Arginine is the signature residue of this site on a bacterial DUF3500 domain-containing protein, recurring across a surface made mostly of loops. The binder is a helical minibinder of 91 residues. All structures, and all verdicts on whether binding rises, falls or holds, are computed rather than measured.

Target sequence: MSNRPHPDRGTQRTDLTRRQFIGTAAATLAAPLVPAAFGAVDPVPPVQRLSESLVTHFYKTLSPQQKAIMTFPFDHPLRDKIDNNWHITKARVGKDFTPDQQAMIREIFNKLHSPPYWKQVMHQVEHDNGRNGFGRCSVAVFGEPGPGPEPGPGPGPGPGPGSGPAPGKFEFVLTGRHVTRRCDGDSVDGAGFGGPIFYGHAAESFHEEPHHPGNVYWYQAVRANELFEALDGKQRRLALRDDPRPERRTQTVQLRGDTPGLAGVPMAELTKDQQELARLVMQDLLSPFRKADADECMKLIEATGFDKLHMAYYSNMDIGNDGVWDVWQIEGPSMVWYFRGAPHVHTWVHVREKV

Starting binder: SEEEEEKEEDRERIKEVRKLLKEIQELLELMKKTDDKEKKEEYYEEINEKINEVNFYFNPLMKSDTFPKEVDKLEDTLWVLQRALFLVENR

Predicted structure:
Amino acid sequence: MSNRPHPDRGTQRTDLTRRQFIGTAAATLAAPLVPAAFGAVDPVPPVQRLSESLVTHFYKTLSPQQKAIMTFPFDHPLRDKIDNNWHITKARVGKDFTPDQQAMIREIFNKLHSPPYWKQVMHQVEHDNGRNGFGRCSVAVFGEPGPGPEPGPGPGPGPGPGSGPAPGKFEFVLTGRHVTRRCDGDSVDGAGFGGPIFYGHAAESFHEEPHHPGNVYWYQAVRANELFEALDGKQRRLALRDDPRPERRTQTVQLRGDTPGLAGVPMAELTKDQQELARLVMQDLLSPFRKADADECMKLIEATGFDKLHMAYYSNMDIGNDGVWDVWQIEGPSMVWYFRGAPHVHTWVHVREKV
Amino acid sequence: SEEEEEKEEDRERIKEVRKLLKEIQELLELMKKTDDKEKKEEYYEEINEKINEVNFYFNPLMKSDTFPKEVDKLEDTLWVLQRALFLVENR
């Protein structure tokens, strides 16, 4: 367990009288922040394996009636779709599944998140989905989780050991109000989180009170604003956008390829100290998610080139006049991380190895 | 009373959601029929804006829970429309 208190936590994060004052709600949400362990990483983290094992077990419990409404071939067109508020199937966790199945779905969801954050994330989902809370969410399983076909009793079973097709490809998808999450067990190659994800929370009750306990992601906006405040005049002119950043379902996370079409200031135009702030923004963005997903995302981003990332801030979007930009994004050749903080938090994420 | 006032506000929100869902359905039919990419994008944008309005009304309807069965029906209707939109938008 590498989540024990770390020297970095005591030294740099406690010299933050100004930061603690500015980001009270964000500090609360990030107070259990555990920096990634330095040095060797535990082999195959139990949390990562647990979620994939739970998906396989959950799938095995499905009745024919349940499979008919919420399972699909792996290549079904819905597998890569996303919206801010949506249900991927007509199934509802609290209506269409047994109590044991509901518990498995809940545990799969919780284990997609890092230990300091999963309760806050669950609280947000319970709040935003109204009556029945998490039970109002919808789920789908694409493909078939578990090991590949067993060898037949006769000679010449399918592909030989270690040389045949990979075990059955799958992706578990959970959706609801302000939530889309995926668990694919490495079935979707070169995709952080298994594909596009969405996170956020209900708007006006949380937005008007940035320190509200349900304002789970406020600290990310505060951190992004620290980078903006560190920019000089030339860098700010590159970073600031006065055009709209619309949200158009799956198109919101469309990957646009290499420069020059990317919005904002490129990391290559930043000083070393400013680039370190941008890395802290990335750490805060990744911190809610399980370590395996966070590490994979960071590897994909580094592989496409950190210097090619662009940071954009939308100048007409400081709703509430609180001095923290409500709409901003990081965009690279094969990734987008788009945060919209007003009228409520919408965060759209798509990270790939390539377009 | 405050409870009766909330119910009346929720009845008005439900009426607005029904209207929006009907408009979305009509726009989807227009979107399916057109070969014009610019018109298709215009219909898509109108549909997306109306879905955002539906979700705006759902927030207080989910919180108040005064008409839970009716809100469930509206959400199921939205699901049908959103699924149709996902399948059409890539054509």

Each mutant carries swaps in the binder and is compared with the working design, the best so far.

## p.Arg83Lys and p.Glu89Gln

In helix 3, binder Arg83 rests against target Phe72 and Leu78, and Glu89 forms a salt bridge with target Arg249. This mutant is predicted to be a far weaker hit than the starting design. Lys83 finds no lasting partner, Gln89 only grazes target Gln251, and helix 2 loses hydrogen bonds to the target backbone at Glu247 and Arg248. Lost packing, lost charge pairing or both could be responsible.

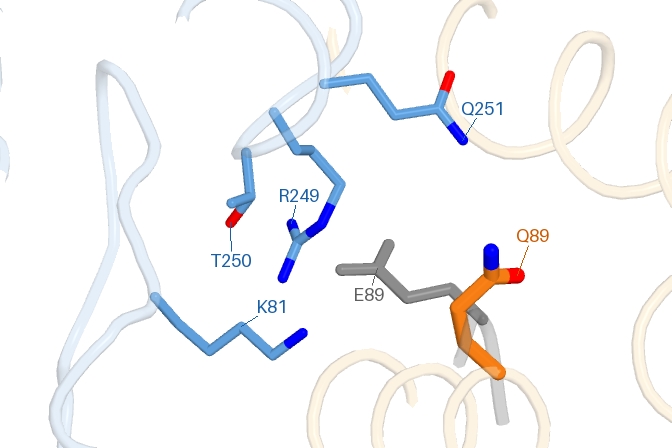
The p.Glu89Gln swap, with the old side chain gray, the new one orange, and target residues including Arg249 and Gln251 blue. These views use one predicted model apiece and draw its polar contacts as dashes; the discussion ignores those that don't recur across predictions.

## p.Glu75His and p.Asn90Glu

Binder Glu75, in helix 3, lies against target His87 and pairs with Arg136, while binder Asn90 skims target Lys81. Modelled binding strength seems far lower than for the working design. The mutant cannot be placed reliably, so its contacts are unknown. Removing the acid beside Arg136 is one plausible cause.

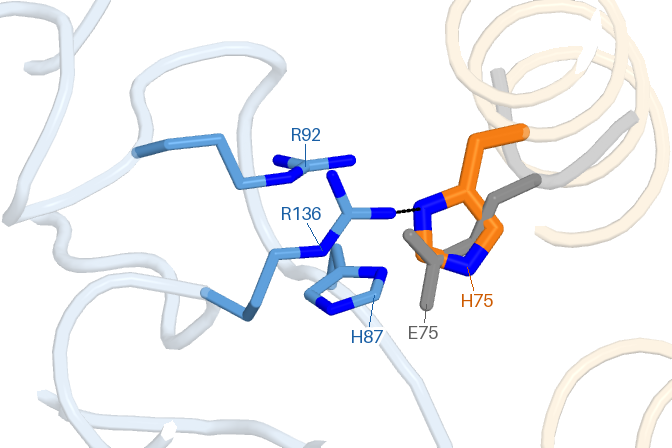
The p.Glu75His swap beside target His87, Arg92 and Arg136.

## p.Phe58Ser and p.Pro68Leu

Binder Phe58 (helix 2) and Pro68 (helix 3) brush target Arg177 and Arg131, respectively. With these swaps, predicted binding goes down. Ser58 hydrogen-bonds to Arg177 and Leu68 leans on Arg131, but binder Asn48 and Asn55 each lose a hydrogen bond. Those losses, or a disturbed binder fold, may outweigh the new contacts.

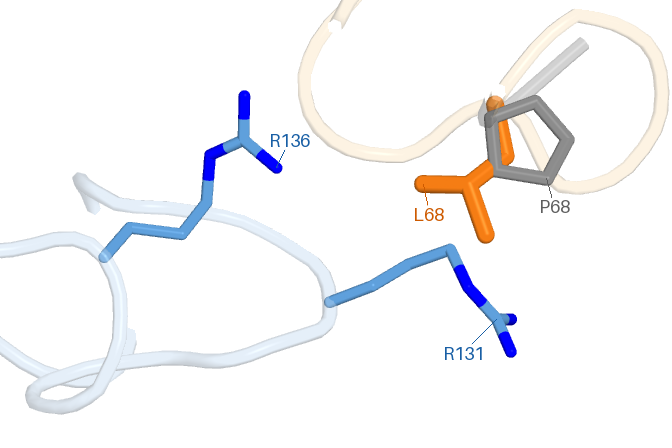
The p.Pro68Leu swap with target Arg131 and Arg136.

## p.Glu75Gln

Binder Glu75, the partner of target His87 and Arg136, now changes alone. The computed binding call is a large loss. Again no trustworthy complex emerges. Glutamine has nearly glutamate's shape without its charge, which suggests that the salt bridge to Arg136 anchors the binder.

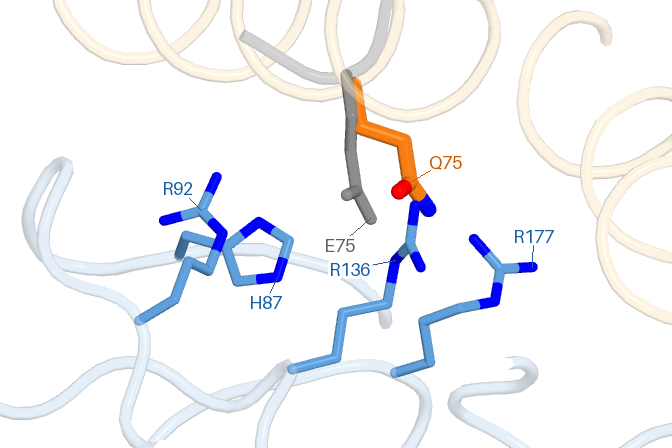
The p.Glu75Gln mutant laid onto the earlier design's pose, near target His87 and Arg136.

## p.Tyr44Leu and p.Phe86His

Binder Tyr44, in helix 2, lies along target Arg248 and Arg249 and hydrogen-bonds to the Arg248 backbone. Binder Phe86, in helix 3, nestles among target Leu78, Lys81, Ile82, Trp86 and Arg249. The model reports essentially unaltered binding, and neither swap is kept. Leu44 hardly reaches the target, while His86 retains much of the packing and hydrogen-bonds to target Asp83. New polar contacts may offset the lost ones.

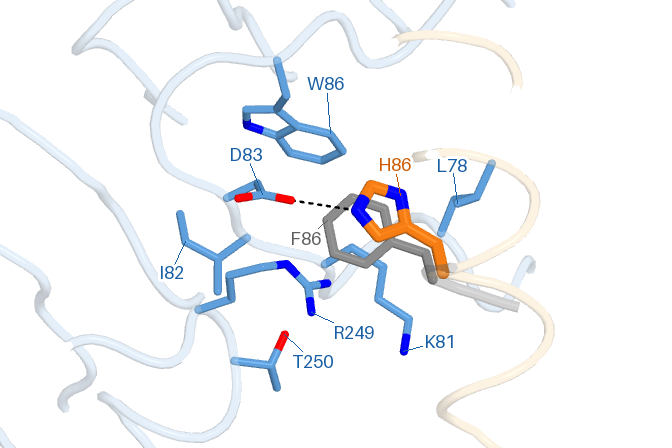
The p.Phe86His swap among target Leu78, Lys81, Asp83 and Trp86.

## p.Asn55Asp and p.Trp79Phe

Binder Asn55, in helix 2, touches target Asn85 and hydrogen-bonds to Arg177. Binder Trp79, in helix 3, covers target His87, Thr89 and Lys90 and hydrogen-bonds to that loop's backbone. The mutant is a stronger predicted hit and becomes the working design.

Asp55 now bonds to target Asn84 instead of Arg177. Phe79 keeps the packing without the hydrogen bonds, and binder Arg83 gains a bond to the backbone of target Ile88. An extra acid may suit this basic site, and a smaller ring may fit the loop better, but neither swap can be credited alone.

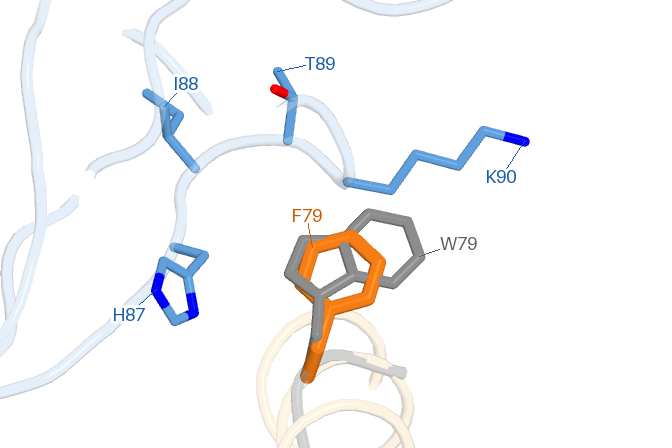
The p.Trp79Phe swap against target His87, Ile88, Thr89 and Lys90.

## p.Glu6Lys and p.Glu45Ala

Binder Glu6, in helix 1, has no regular target partner, while Glu45, in helix 2, forms a salt bridge with target Arg248. Computed binding strength seems level with the working design, which stays. Lys6 remains unengaged and Ala45 scarcely meets Arg248. That bridge appears dispensable, perhaps because water competes for both charges.

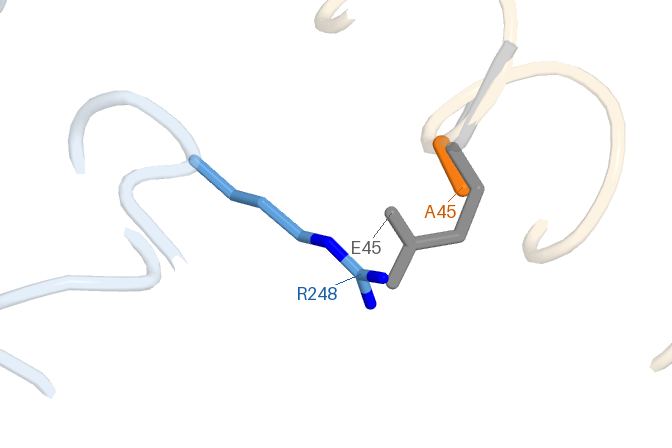
The p.Glu45Ala swap beside target Arg248.

## p.Asp65Ser

Binder Asp65, in the loop between helices 2 and 3, pairs with target Arg131. If you make this swap, predicted binding stays put, so it is not carried forward. Ser65 loses the salt bridge, but binder Met62 gains a backbone hydrogen bond with Arg131 and binder Lys63 pairs with target Glu204, possibly compensating.

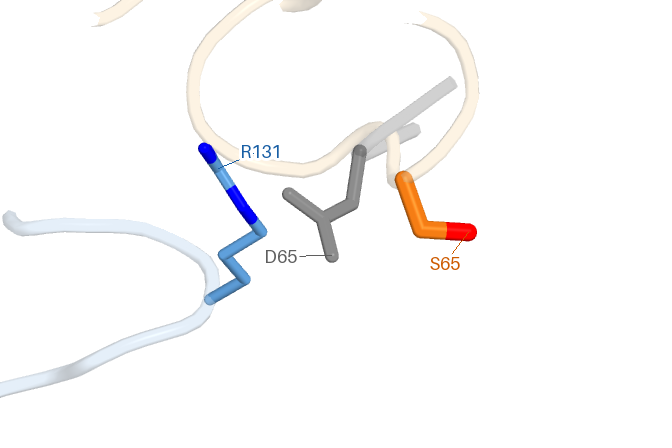
The p.Asp65Ser swap near target Arg131, with the old binder laid onto the new pose.

## p.Glu53Gln

Binder Glu53, in helix 2, makes glancing contact with target His6. The computed call is no change, and the swap is dropped. Gln53 holds no persistent contact, as expected at the interface's edge.

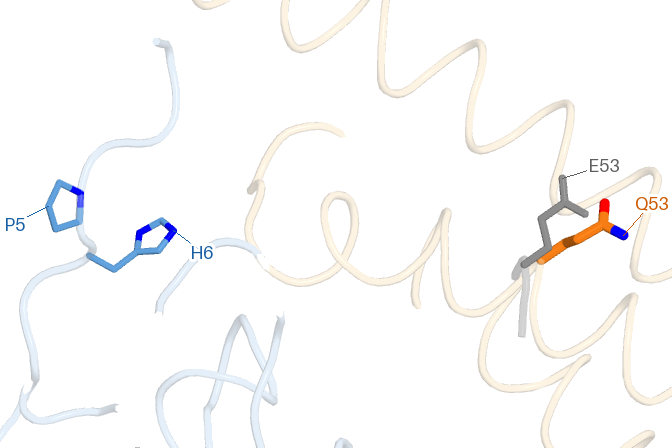
The p.Glu53Gln swap with target Pro5 and His6.

## p.Arg13Ser and p.Val71Met

Binder Arg13, in helix 1, lacks a stable target contact, and Val71, in helix 3, just reaches target Arg136. The model shows about the same binding, and the working design stands. Ser13 is equally detached, and the longer Met71 still only grazes Arg136, so both positions are probably peripheral.

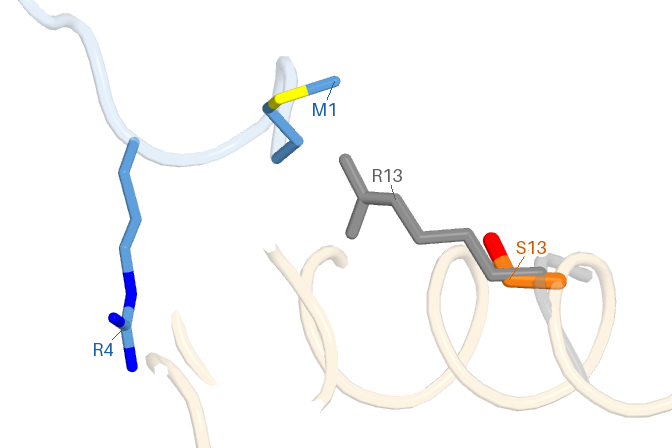
The p.Arg13Ser swap with target Met1 and Arg4.

## p.Phe56Met

Binder Phe56, in helix 2, has no consistent target partner. The mutant is predicted to be a comparable hit and is set aside. Methionine finds no partner either, suggesting that the ring adds little to binding.

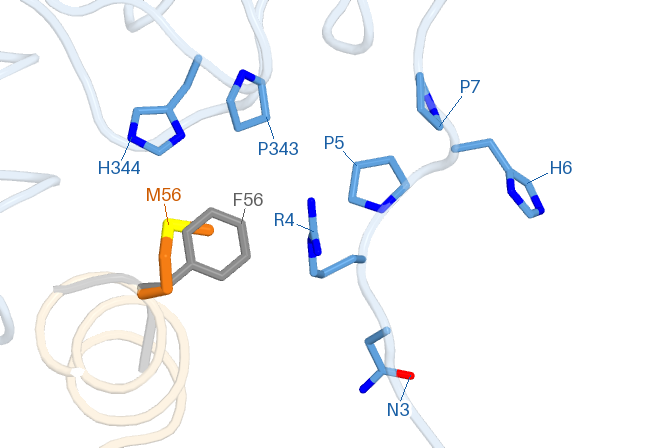
The p.Phe56Met swap with target Asn3 to Pro7, Pro343 and His344.

## p.Phe56Ser

The same unengaged binder Phe56 becomes small and polar. Modelled binding strength seems level with the working design, so phenylalanine stays. Ser56 also makes no lasting contact, implying that binding needs neither bulk nor hydrophobicity here.

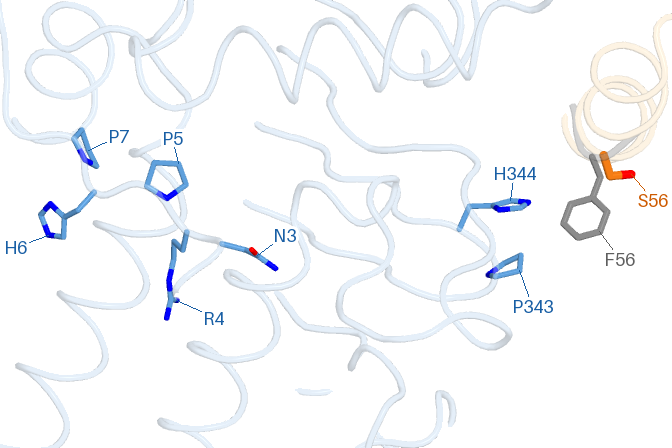
The p.Phe56Ser swap with target Asn3 to Pro7, Pro343 and His344.

## p.Asn48Ser

Binder Asn48, in helix 2, rests on target Arg248. With this swap, predicted binding goes up, and the mutant becomes the working design. Ser48 keeps that contact, and its backbone hydrogen-bonds to target Arg249. Binder Ile51 now lies against Arg249, which leaves binder Phe86, and binder Asn52 bonds to Arg249 and the backbone of target Glu247. The shorter side chain probably gives this loop room to settle along helix 2.

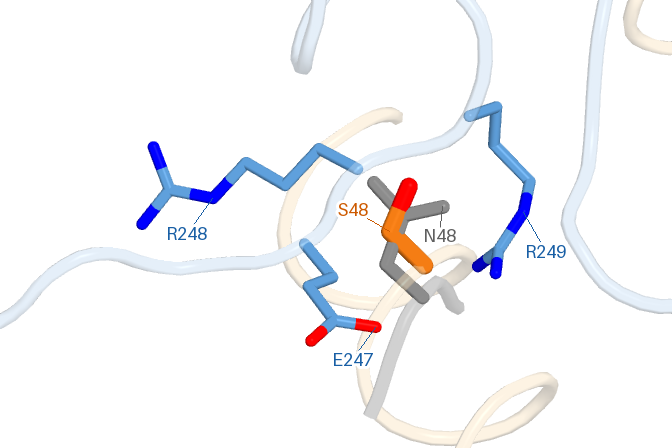
The p.Asn48Ser swap beside target Glu247, Arg248 and Arg249.

## p.Phe56Tyr and p.Asp72Glu

Binder Phe56 has no firm target contact, whereas Asp72, in helix 3, forms salt bridges with target Arg131 and Arg136. The predicted call is no change, and neither swap is kept. Neither new residue engages the target steadily. The contacts do not explain why losing these bridges costs so little.

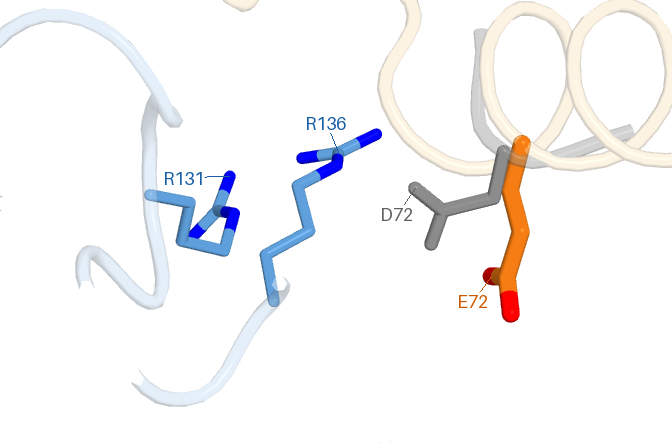
The p.Asp72Glu swap with target Arg131 and Arg136.

## p.Asp55Asn and p.Asn59Asp

In helix 2, binder Asp55 hydrogen-bonds to target Asn84 and Asn85, and binder Asn59 to target Arg177 and His344. The model returns essentially unaltered binding, so the working design stays. Asn55 only rests on Asn85, while Asp59 forms a salt bridge with Arg177 and binder Lys63 with target Glu204. Moving the acid one turn preserves net charge and may trade contacts of similar worth.

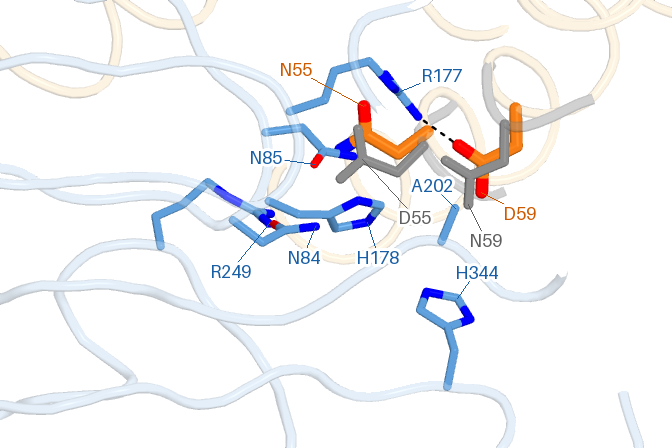
The p.Asp55Asn and p.Asn59Asp swaps near target Asn84, Asn85, Arg177 and His344.

## What the target wants

The best design carries p.Asn48Ser, p.Asn55Asp and p.Trp79Phe, and is predicted to bind far better than the start.

Final binder: SEEEEEKEEDRERIKEVRKLLKEIQELLELMKKTDDKEKKEEYYEEISEKINEVDFYFNPLMKSDTFPKEVDKLEDTLFVLQRALFLVENR

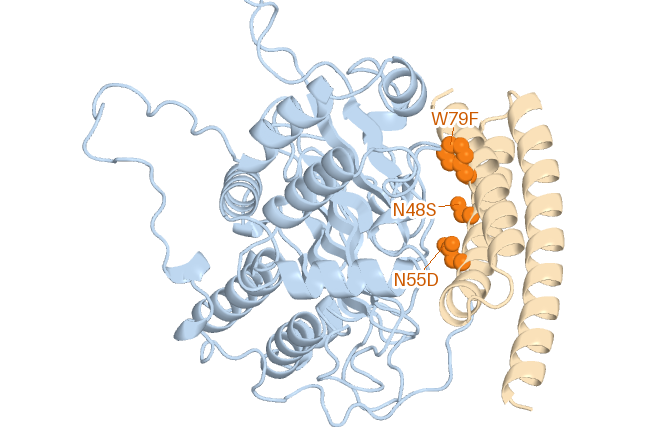
The whole final complex, with the target pale blue, the binder pale orange and side chains that differ from the start as orange spheres.

The predictions favor a binder that meets this basic surface with acids and aromatic rings on helices 2 and 3. The clearest need is a negative charge at binder position 75, facing target Arg136. Binder Phe79 covers the target loop from His87 to Lys90 and is favored jointly with Asp55, although an acid at 59 instead of 55 does about as well. Binder Phe86 sits against target Leu78 and Trp86, where histidine is tolerated alongside p.Tyr44Leu. At binder position 48, a small serine is favored, apparently letting its neighbors engage target Arg249.

The predictions argue against neutralizing Glu75, against p.Arg83Lys with p.Glu89Gln, and against p.Phe58Ser with p.Pro68Leu. Salt bridges differ in worth: those from binder positions 45, 65 and 72 can each be lost with little predicted effect, and the swaps tried at peripheral positions 6, 13, 53, 56 and 71 bring no evident gain.